# Nanobody substitutions against the protease inhibitor Inh

Target, Inh from *Sulfitobacter litoralis*: MKARVLKISLALALFAPVAAAAQSTTTTGDLSGTYHSVGMSCLKEKAGEAGGPVLIEPAGLKLAGLDCKFGGISSLARMSAVLIDASCMISGVPRTTRLFINQSPEGVTIVSRELGTFVLEKCG

Starting nanobody: QVQLAESGGGLVQPGGSLRLSCSASGGISGILLAGWYRQAPGKQRELVASIFLKFDESTNYADSVKGRFTISRDNVEKRVYLEMNNLKPEDTAVYYCNALRGLFRYWGQGTQVTVSS

A model of the two together, with the target as the first chain:
Amino acid sequence: MKARVLKISLALALFAPVAAAAQSTTTTGDLSGTYHSVGMSCLKEKAGEAGGPVLIEPAGLKLAGLDCKFGGISSLARMSAVLIDASCMISGVPRTTRLFINQSPEGVTIVSRELGTFVLEKCG
Amino acid sequence: QVQLAESGGGLVQPGGSLRLSCSASGGISGILLAGWYRQAPGKQRELVASIFLKFDESTNYADSVKGRFTISRDNVEKRVYLEMNNLKPEDTAVYYCNALRGLFRYWGQGTQVTVSS
């Protein structure tokens, strides 16, 4: 009885993070891929063009003629989401914006105060 | 879908002025970047001026038009304007309104500007 409790206590000390290790810390790597919505191409060579797919990479994204590099990245617990301070080149002019990107099995939702809200599905 | 409509083109003498206007179906709300491009016969379409309608409303101009042209927005009329002053024969072109809204870019049909004596 006491030896089982000690082993369980040691295993819980080692595995407490495992039981809570569904700590789904969403990273920008987990978000990587191509995404689209109605009327958008999924051709990867069109990524970054208007009407082409949205491309997410670990260090940046391309969206509708915007080329954004990620700066500060914060994972949001319990939301499968990240907050990103991004620097975007828009027609040759650099702009900063904060991105909220929420992941679902079907795709991503991207929110920016300046750029708008985009509900996107993974390209197949 | 956004439809862009240009107006204000025409024939003017050198040194004259014109104001181009661009309207968008559903207004200019939601447009990130608006601009004017021009295409002269036998030449490539080129950027003339652009304005952010989000962020800080900063403007950008082609070197050939700086100090003569002004791009602006009117929140009351929900339009984007190109004020063209001190027009020169080399400004003769078809002028196109362009808007980036959401994930798509839209073009107007164009308006002719002719600068000739």
């Amino acid at each position: 009885m006491k030896a089982r409790v000690l082993k369980i206590s040691l295993a819980l000390a080692l595995f407490a993070p495992v039981a809570a290790a569904a700590q789904s810390t969403t990273t920008t790597g987990d978000l990587s891929g191509t995404y689209h919505s109605v009327g958008m191409s999924c051709l990867k060579e069109k990524a970054g063009e208007a009407g082409g797919p949205v491309l997410i990479e670990p260090a940046g994204l391309k969206l509708a003629g915007l080329d954004c590099k990620f700066g500060g990245i914060s994972s949001l617990a319990r939301m499968s989401a990240v907050l990103i301070d991004a620097s975007c080149m828009i027609s040759g002019v650099p702009r900063t914006t904060r991105l909220f990107i929420n992941q679902s099995p079907e795709g991503v939702t991207i929110v920016s105060r300046e750029l708008g809200t985009f509900v996107l599905e993974k390209c197949g | 879908q956004v439809q862009l409509a240009e107006s204000g083109g025409g024939l003017v003498q050198p040194g004259g002025s014109l104001r181009l206007s661009c309207s968008a179906s559903g207004g200019i709300s939601g447009i990130l970047l608006a601009g004017w491009y021009r295409q002269a016969p036998g030449k490539q379409r080129e950027l003339v001026a652009s304005i952010f309608l989000k962020f800080d409303e900063s403007t950008n101009y082609a070197d050939s038009v700086k100090g003569r042209f002004t791009i602006s927005r009117d929140n009351v009329e929900k339009r984007v304007y190109l004020e063209m002053n001190n027009l020169k024969p080399e400004d003769t072109a078809v002028y196109y309104c362009n808007a980036l809204r959401g994930l798509f870019r839209y073009w107007g049909q164009g308006t002719q500007v002719t600068v000739s004596s």

The site had two main patches. The binder's CDR2 lay against target I90, R95, T97, E114 and L115, while CDR3 met target M40, G51, V54, L63, A64 and F118. CDR1 touched target L66 and L115.

All structures and binding outcomes here were computed, not measured. Numbering is sequential along each chain. Every substitution was in the binder, and each design was compared with its parent sequence, the best up to that point.

## S58T, L103I and F104Y

S58 in CDR2 hydrogen-bonded to target R95. In CDR3, L103 sat among target M40, V54, L63, A64 and F118, with a backbone hydrogen bond to G51, and F104 lay against target G39, M40 and G51.

The design was predicted to impair binding severely, and no reliable pose emerged. Isoleucine branches closer to the backbone than leucine and may have fitted the hydrophobic pocket poorly, but the substitutions could not be judged separately.

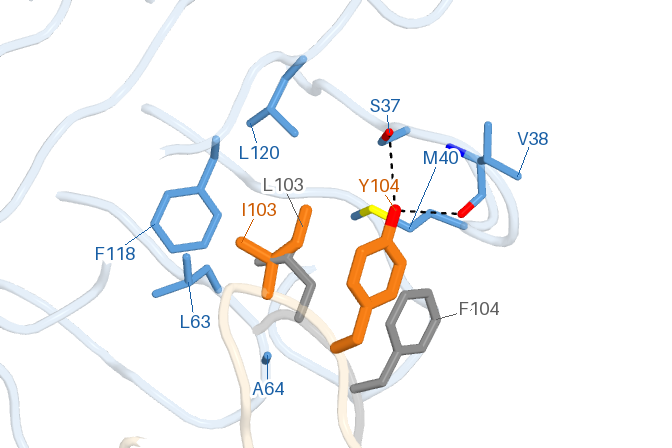
L103I and F104Y near target M40, L63 and F118, with old side chains gray, new ones orange and target residues blue. Here and below, any dashes link polar atoms that lie close in one sampled model; the text follows the consensus of the predictions, so the two can differ.

## S58F and L100Y

This design replaced S58, the partner of target R95, and CDR3's L100, which only grazed target A64 and L66.

A large loss was predicted, again without a trustworthy pose. Phenylalanine could not supply serine's side-chain hydrogen bond, and either new ring may have crowded the interface.

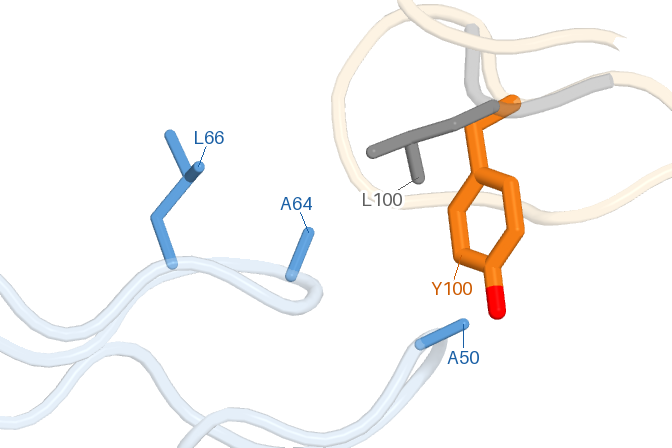
L100Y beside target A50, A64 and L66.

## F104R and R105D

F104 covered target G39, M40 and G51, while its CDR3 neighbor R105 brushed target A50.

The pair was expected to reduce affinity sharply, and the complex could not be modelled with confidence. Arginine was probably a poor substitute for a ring on this uncharged surface, though the charge reversal at 105 may also have mattered.

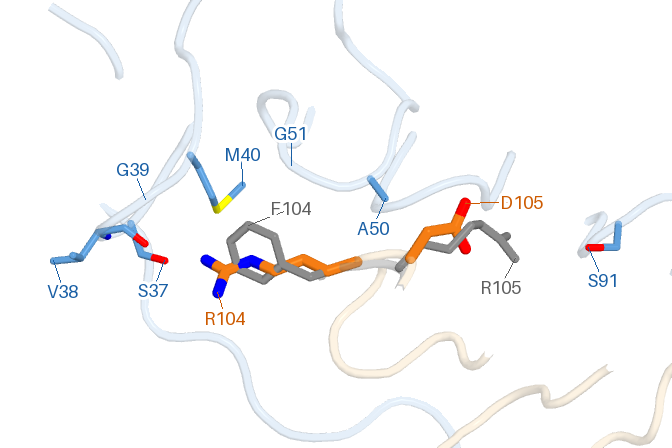
F104R and R105D, overlaid on the parent's pose, near target G39, M40, A50 and G51.

## F52W and L103A

F52 in CDR2 rested on target I90 and R95, and L103 occupied the hydrophobic pocket.

These changes were predicted to be strongly deleterious, leaving no dependable pose. Alanine would have left much of the pocket empty, and tryptophan may have been too bulky at 52.

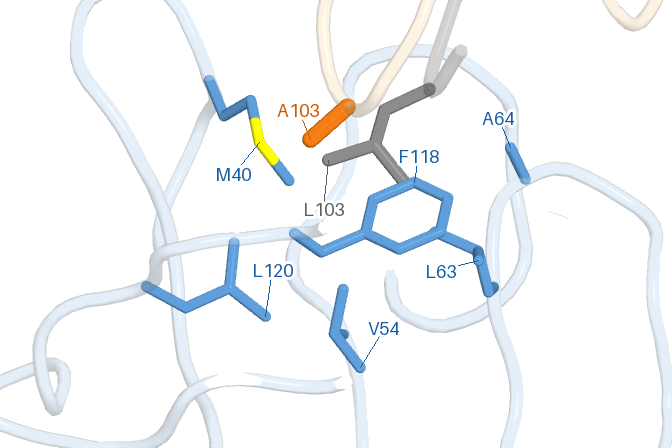
L103A among target M40, V54, L63 and F118.

## L32V and F52L

L32 in CDR1 touched target L66 and L115, and F52 lay on target I90 and R95.

This design was predicted to improve binding and became the parent sequence. V32 kept L115 but lost L66, L52 retained the ring's partners, and binder L100 settled against target A64. The smaller side chains may have let the loops seat more comfortably.

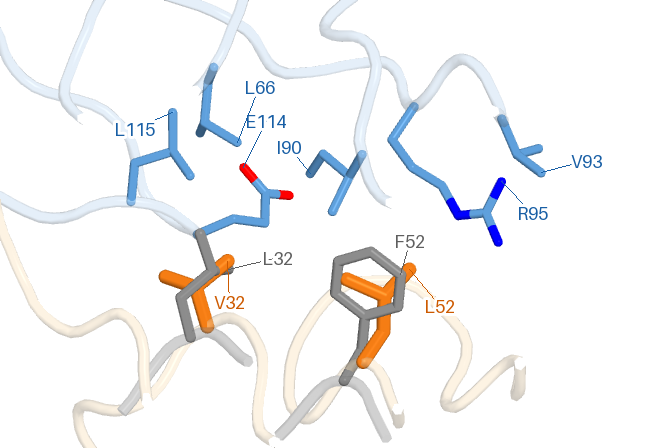
L32V and F52L near target L66, I90, R95 and L115.

## D56E and L100I

D56 in CDR2 lay against target R95 and formed a salt bridge with it. L100 now contacted target A64 and L66.

The substitutions were predicted to be neutral, so the parent stayed. E56 traded the salt bridge for a backbone hydrogen bond to R95, and I100 only skimmed A64. The new bond may have offset some of what was lost.

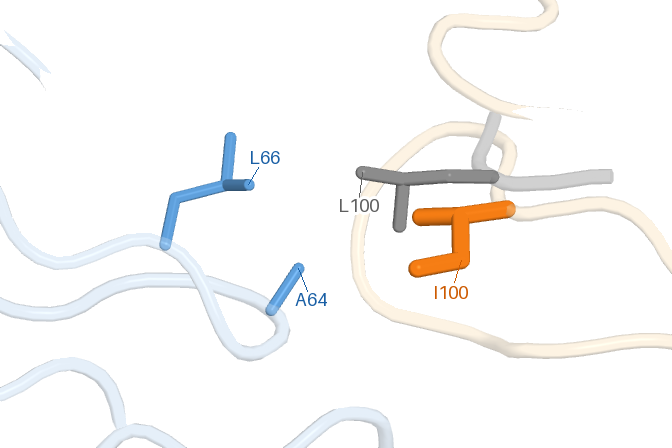
L100I next to target A64 and L66.

## K54R and F104Y

Binder K54 in CDR2 leaned on target E114, and F104 still covered target G39, M40 and G51.

The result was a predicted gain, and both substitutions were carried forward. R54 stayed against E114 and added hydrogen bonding to the backbone of target R113 and E114. Y104 kept M40 and G51, while binder L100 lost its packing on target A64. Arginine's extra hydrogen bonding was a plausible explanation, but tyrosine could also have contributed.

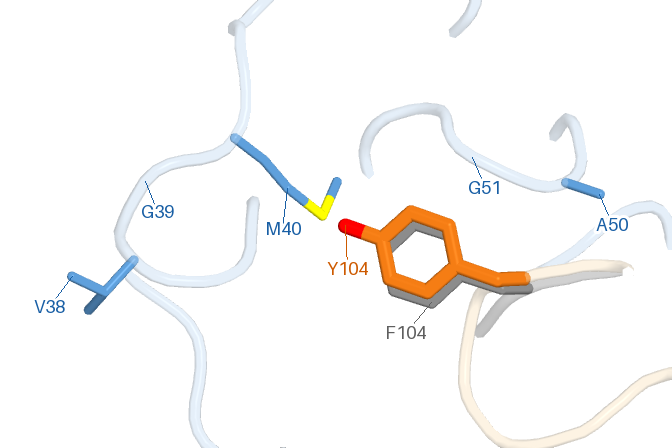
F104Y beside target G39, M40 and G51.

## V32L, R54K and S58D

Positions 32 and 54 returned to their starting residues, and 58 became acidic. V32 had touched target L115, R54 had engaged target R113 and E114, and S58 had hydrogen-bonded to target R95.

The combination was expected to enhance affinity and became the new parent. D58 formed a salt bridge with R95, alongside D56. L32 reached target I90 as well as L115, and K54 kept only its packing on E114. Binder L52 lost target I90, and L103 lost target M40. Better charge pairing around R95 probably helped, although D58 was never tested alone.

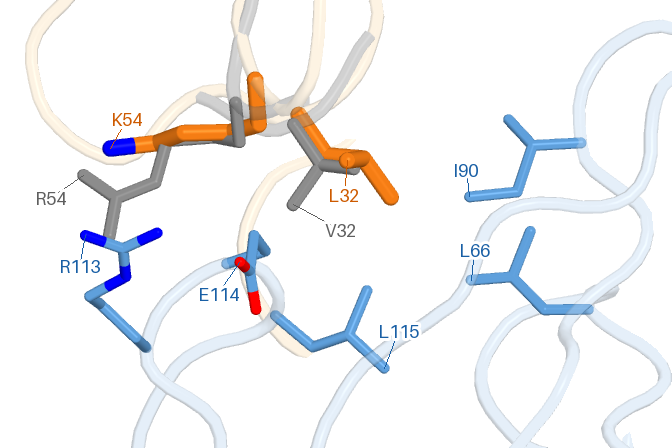
V32L and R54K near target I90, R113, E114 and L115.

## L52F, G102N and R105E

L52 rested on target R95. In CDR3, G102 lay at the edge of target L63, A64 and F118, and R105 made marginal contact with target A50.

The design was predicted to diminish binding greatly and gave no credible pose. The ring may have crowded CDR2, the CDR3 turn may have needed glycine's flexibility, or the acid at 105 may have been unfavorable.

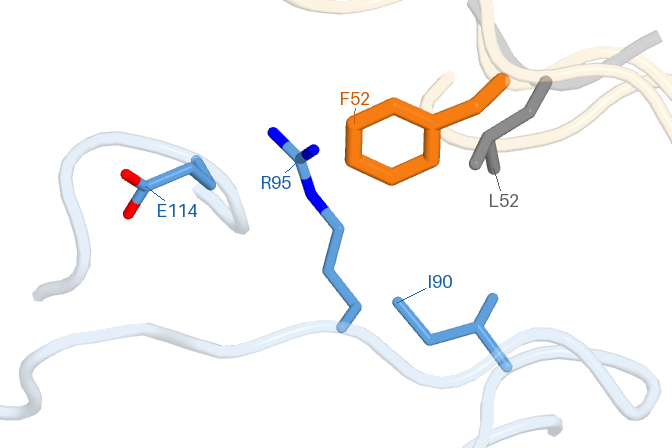
L52F near target I90, R95 and E114.

## L100I and Y104F

L100 was now only lightly touching target A50 and A64, and Y104 lay on target G51.

A loss was predicted, and the parent was retained. I100 grazed A64, while F104 contacted both M40 and G51, so the contacts did not explain the decline. Because L100I had appeared in a neutral design, the comparison tentatively favored tyrosine at 104.

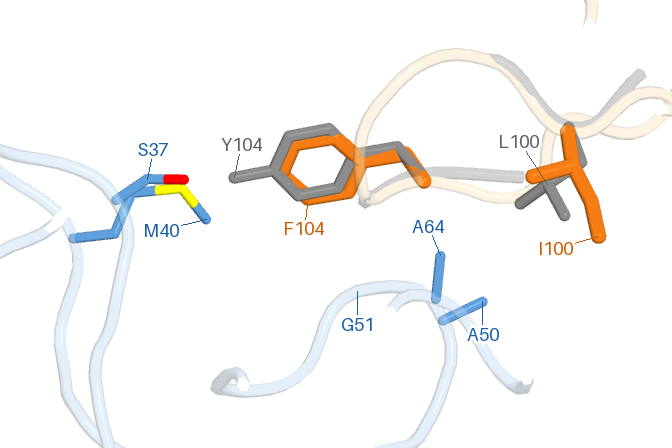
Y104F and L100I near target M40, A50, G51 and A64.

## D56N and L103G

D56 was salt-bridged to target R95. L103 nestled against target V54, L63 and F118, with its backbone bonded to G51.

Affinity was expected to fall steeply, and the pose was too uncertain to read. Asparagine removed a negative charge and glycine removed the whole pocket-filling side chain, so both patches were probably weakened.

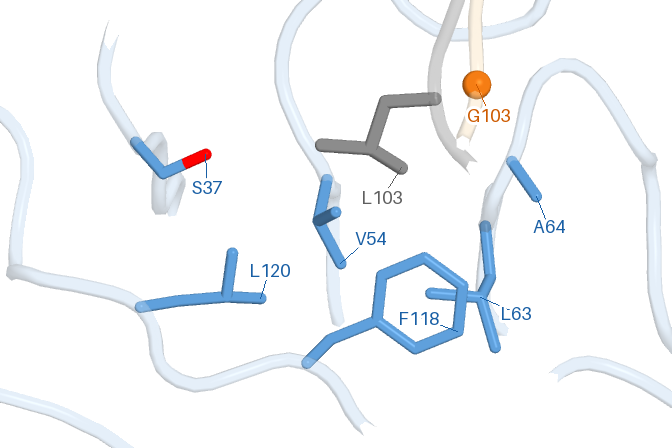
L103G among target V54, L63 and F118.

## F55Y and R101Q

F55 in CDR2 spanned target I90, R95, T97, E114 and L115. R101 in CDR3 had no consistent target contact.

This pair was predicted to impair binding. Y55 kept R95 and E114 and picked up target T96, hydrogen-bonding to its backbone, but lost I90, T97 and L115. Q101 remained unengaged. Accommodating the hydroxyl probably drew the ring away from its hydrophobic partners, though an indirect effect of R101Q remained possible.

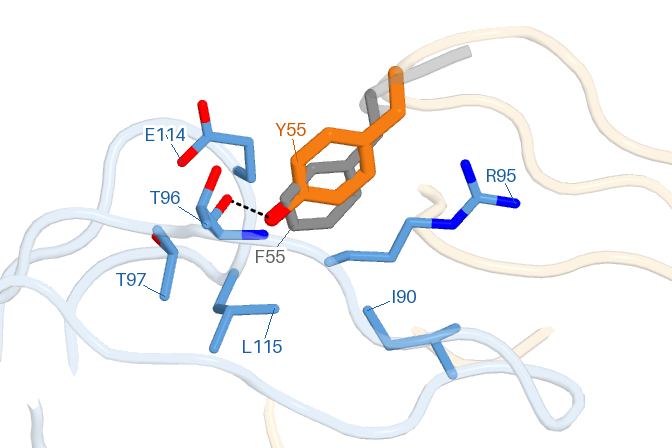
F55Y near target I90, R95, T96, T97 and L115.

## L52F and K54R

In the parent, L52 lay against target R95 and K54 against target E114.

The design was predicted to be markedly deleterious. F52 contacted target I90 instead of R95, and R54 regained its hydrogen bonding to the backbone of target R113 and E114. However, binder D56 lost its salt bridge to R95 and F55 lost target T97. Since K54R had been part of an earlier predicted gain, the ring was the likelier cause, perhaps by disturbing the arrangement around R95.

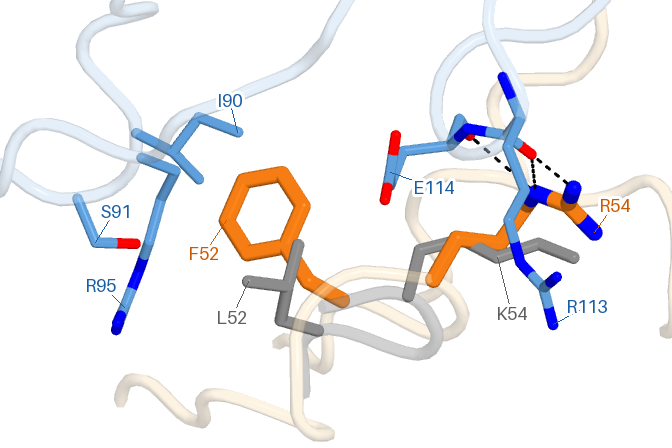
K54R and L52F near target I90, R95, R113 and E114.

## L33S and L103T

L33 in CDR1 just reached target S91, while L103 filled the pocket formed by target V54, L63 and F118.

The predicted loss was large, and no convincing pose was found. Short, polar threonine probably suited the pocket badly, and serine at 33 may have removed internal support for the loops.

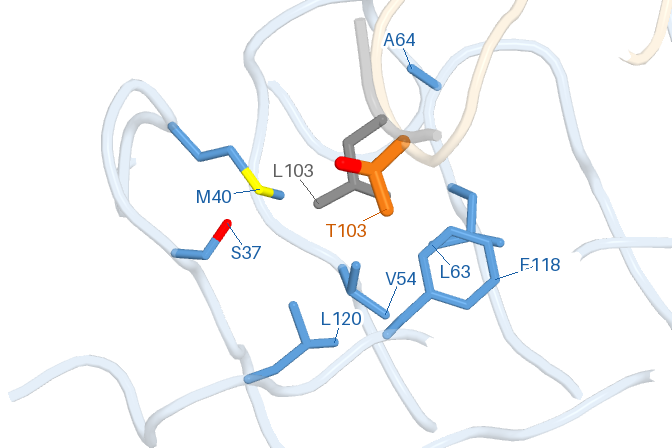
L103T among target V54, L63 and F118.

## L52Q and F55N

L52 touched target R95, and F55 stretched from target I90 and R95 to T97, E114 and L115.

These substitutions were predicted to diminish binding drastically, with no reliable pose to inspect. Replacing both side chains with amides likely stripped CDR2 of much of its nonpolar contact surface.

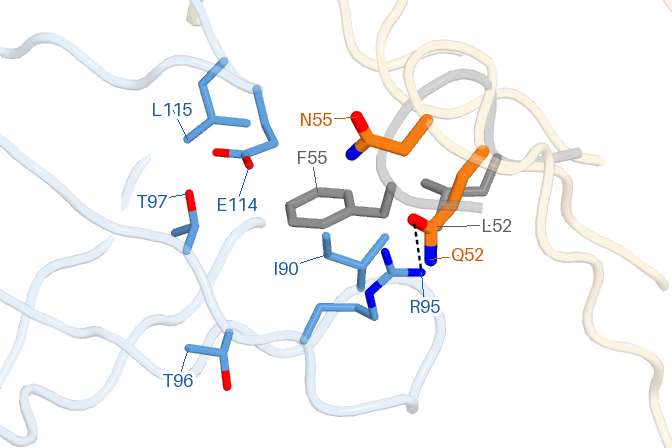
F55N and L52Q near target I90, R95, T97 and L115.

## The best design and what the target favored

The best design came from the V32L, R54K and S58D step. It differed from the start by F52L, S58D and F104Y, had a confidently modelled interface, and was predicted to bind far better.

Its sequence was: QVQLAESGGGLVQPGGSLRLSCSASGGISGILLAGWYRQAPGKQRELVASILLKFDEDTNYADSVKGRFTISRDNVEKRVYLEMNNLKPEDTAVYYCNALRGLYRYWGQGTQVTVSS

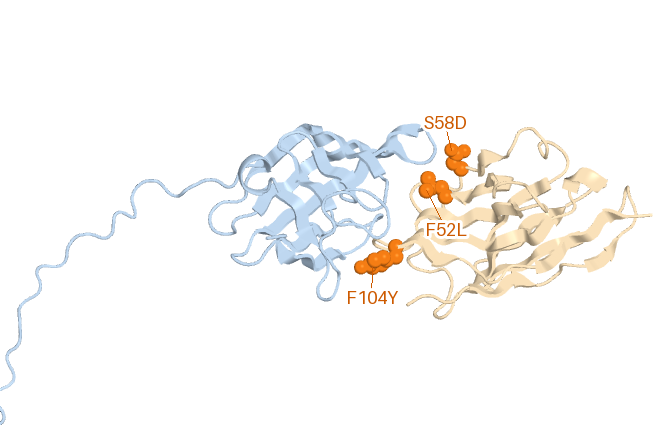
The whole final complex, with the target pale blue, the binder pale orange and the side chains that differ from the start as orange spheres.

Around target R95, the predictions favored aspartates at binder 56 and 58, with leucine rather than an aromatic ring at 52. They favored phenylalanine at 55, spread across target I90, R95, T97, E114 and L115, over tyrosine or asparagine. Binder L32 added hydrophobic contact with target I90 and L115, and K54 rested on target E114, although valine and arginine, respectively, also appeared in predicted gains.

In CDR3, the predictions favored leucine at 103, with its side chain against target V54, L63 and F118 and its backbone bonded to G51. Next to it they favored an aromatic residue at 104, tentatively tyrosine.

The changes to avoid were smaller or β-branched residues at 103, polar replacements at 52 and 55, bulky rings at 58 or 100, and acids at 105. Each appeared only in designs with predicted losses, but always alongside other substitutions, so their individual costs remained inferences.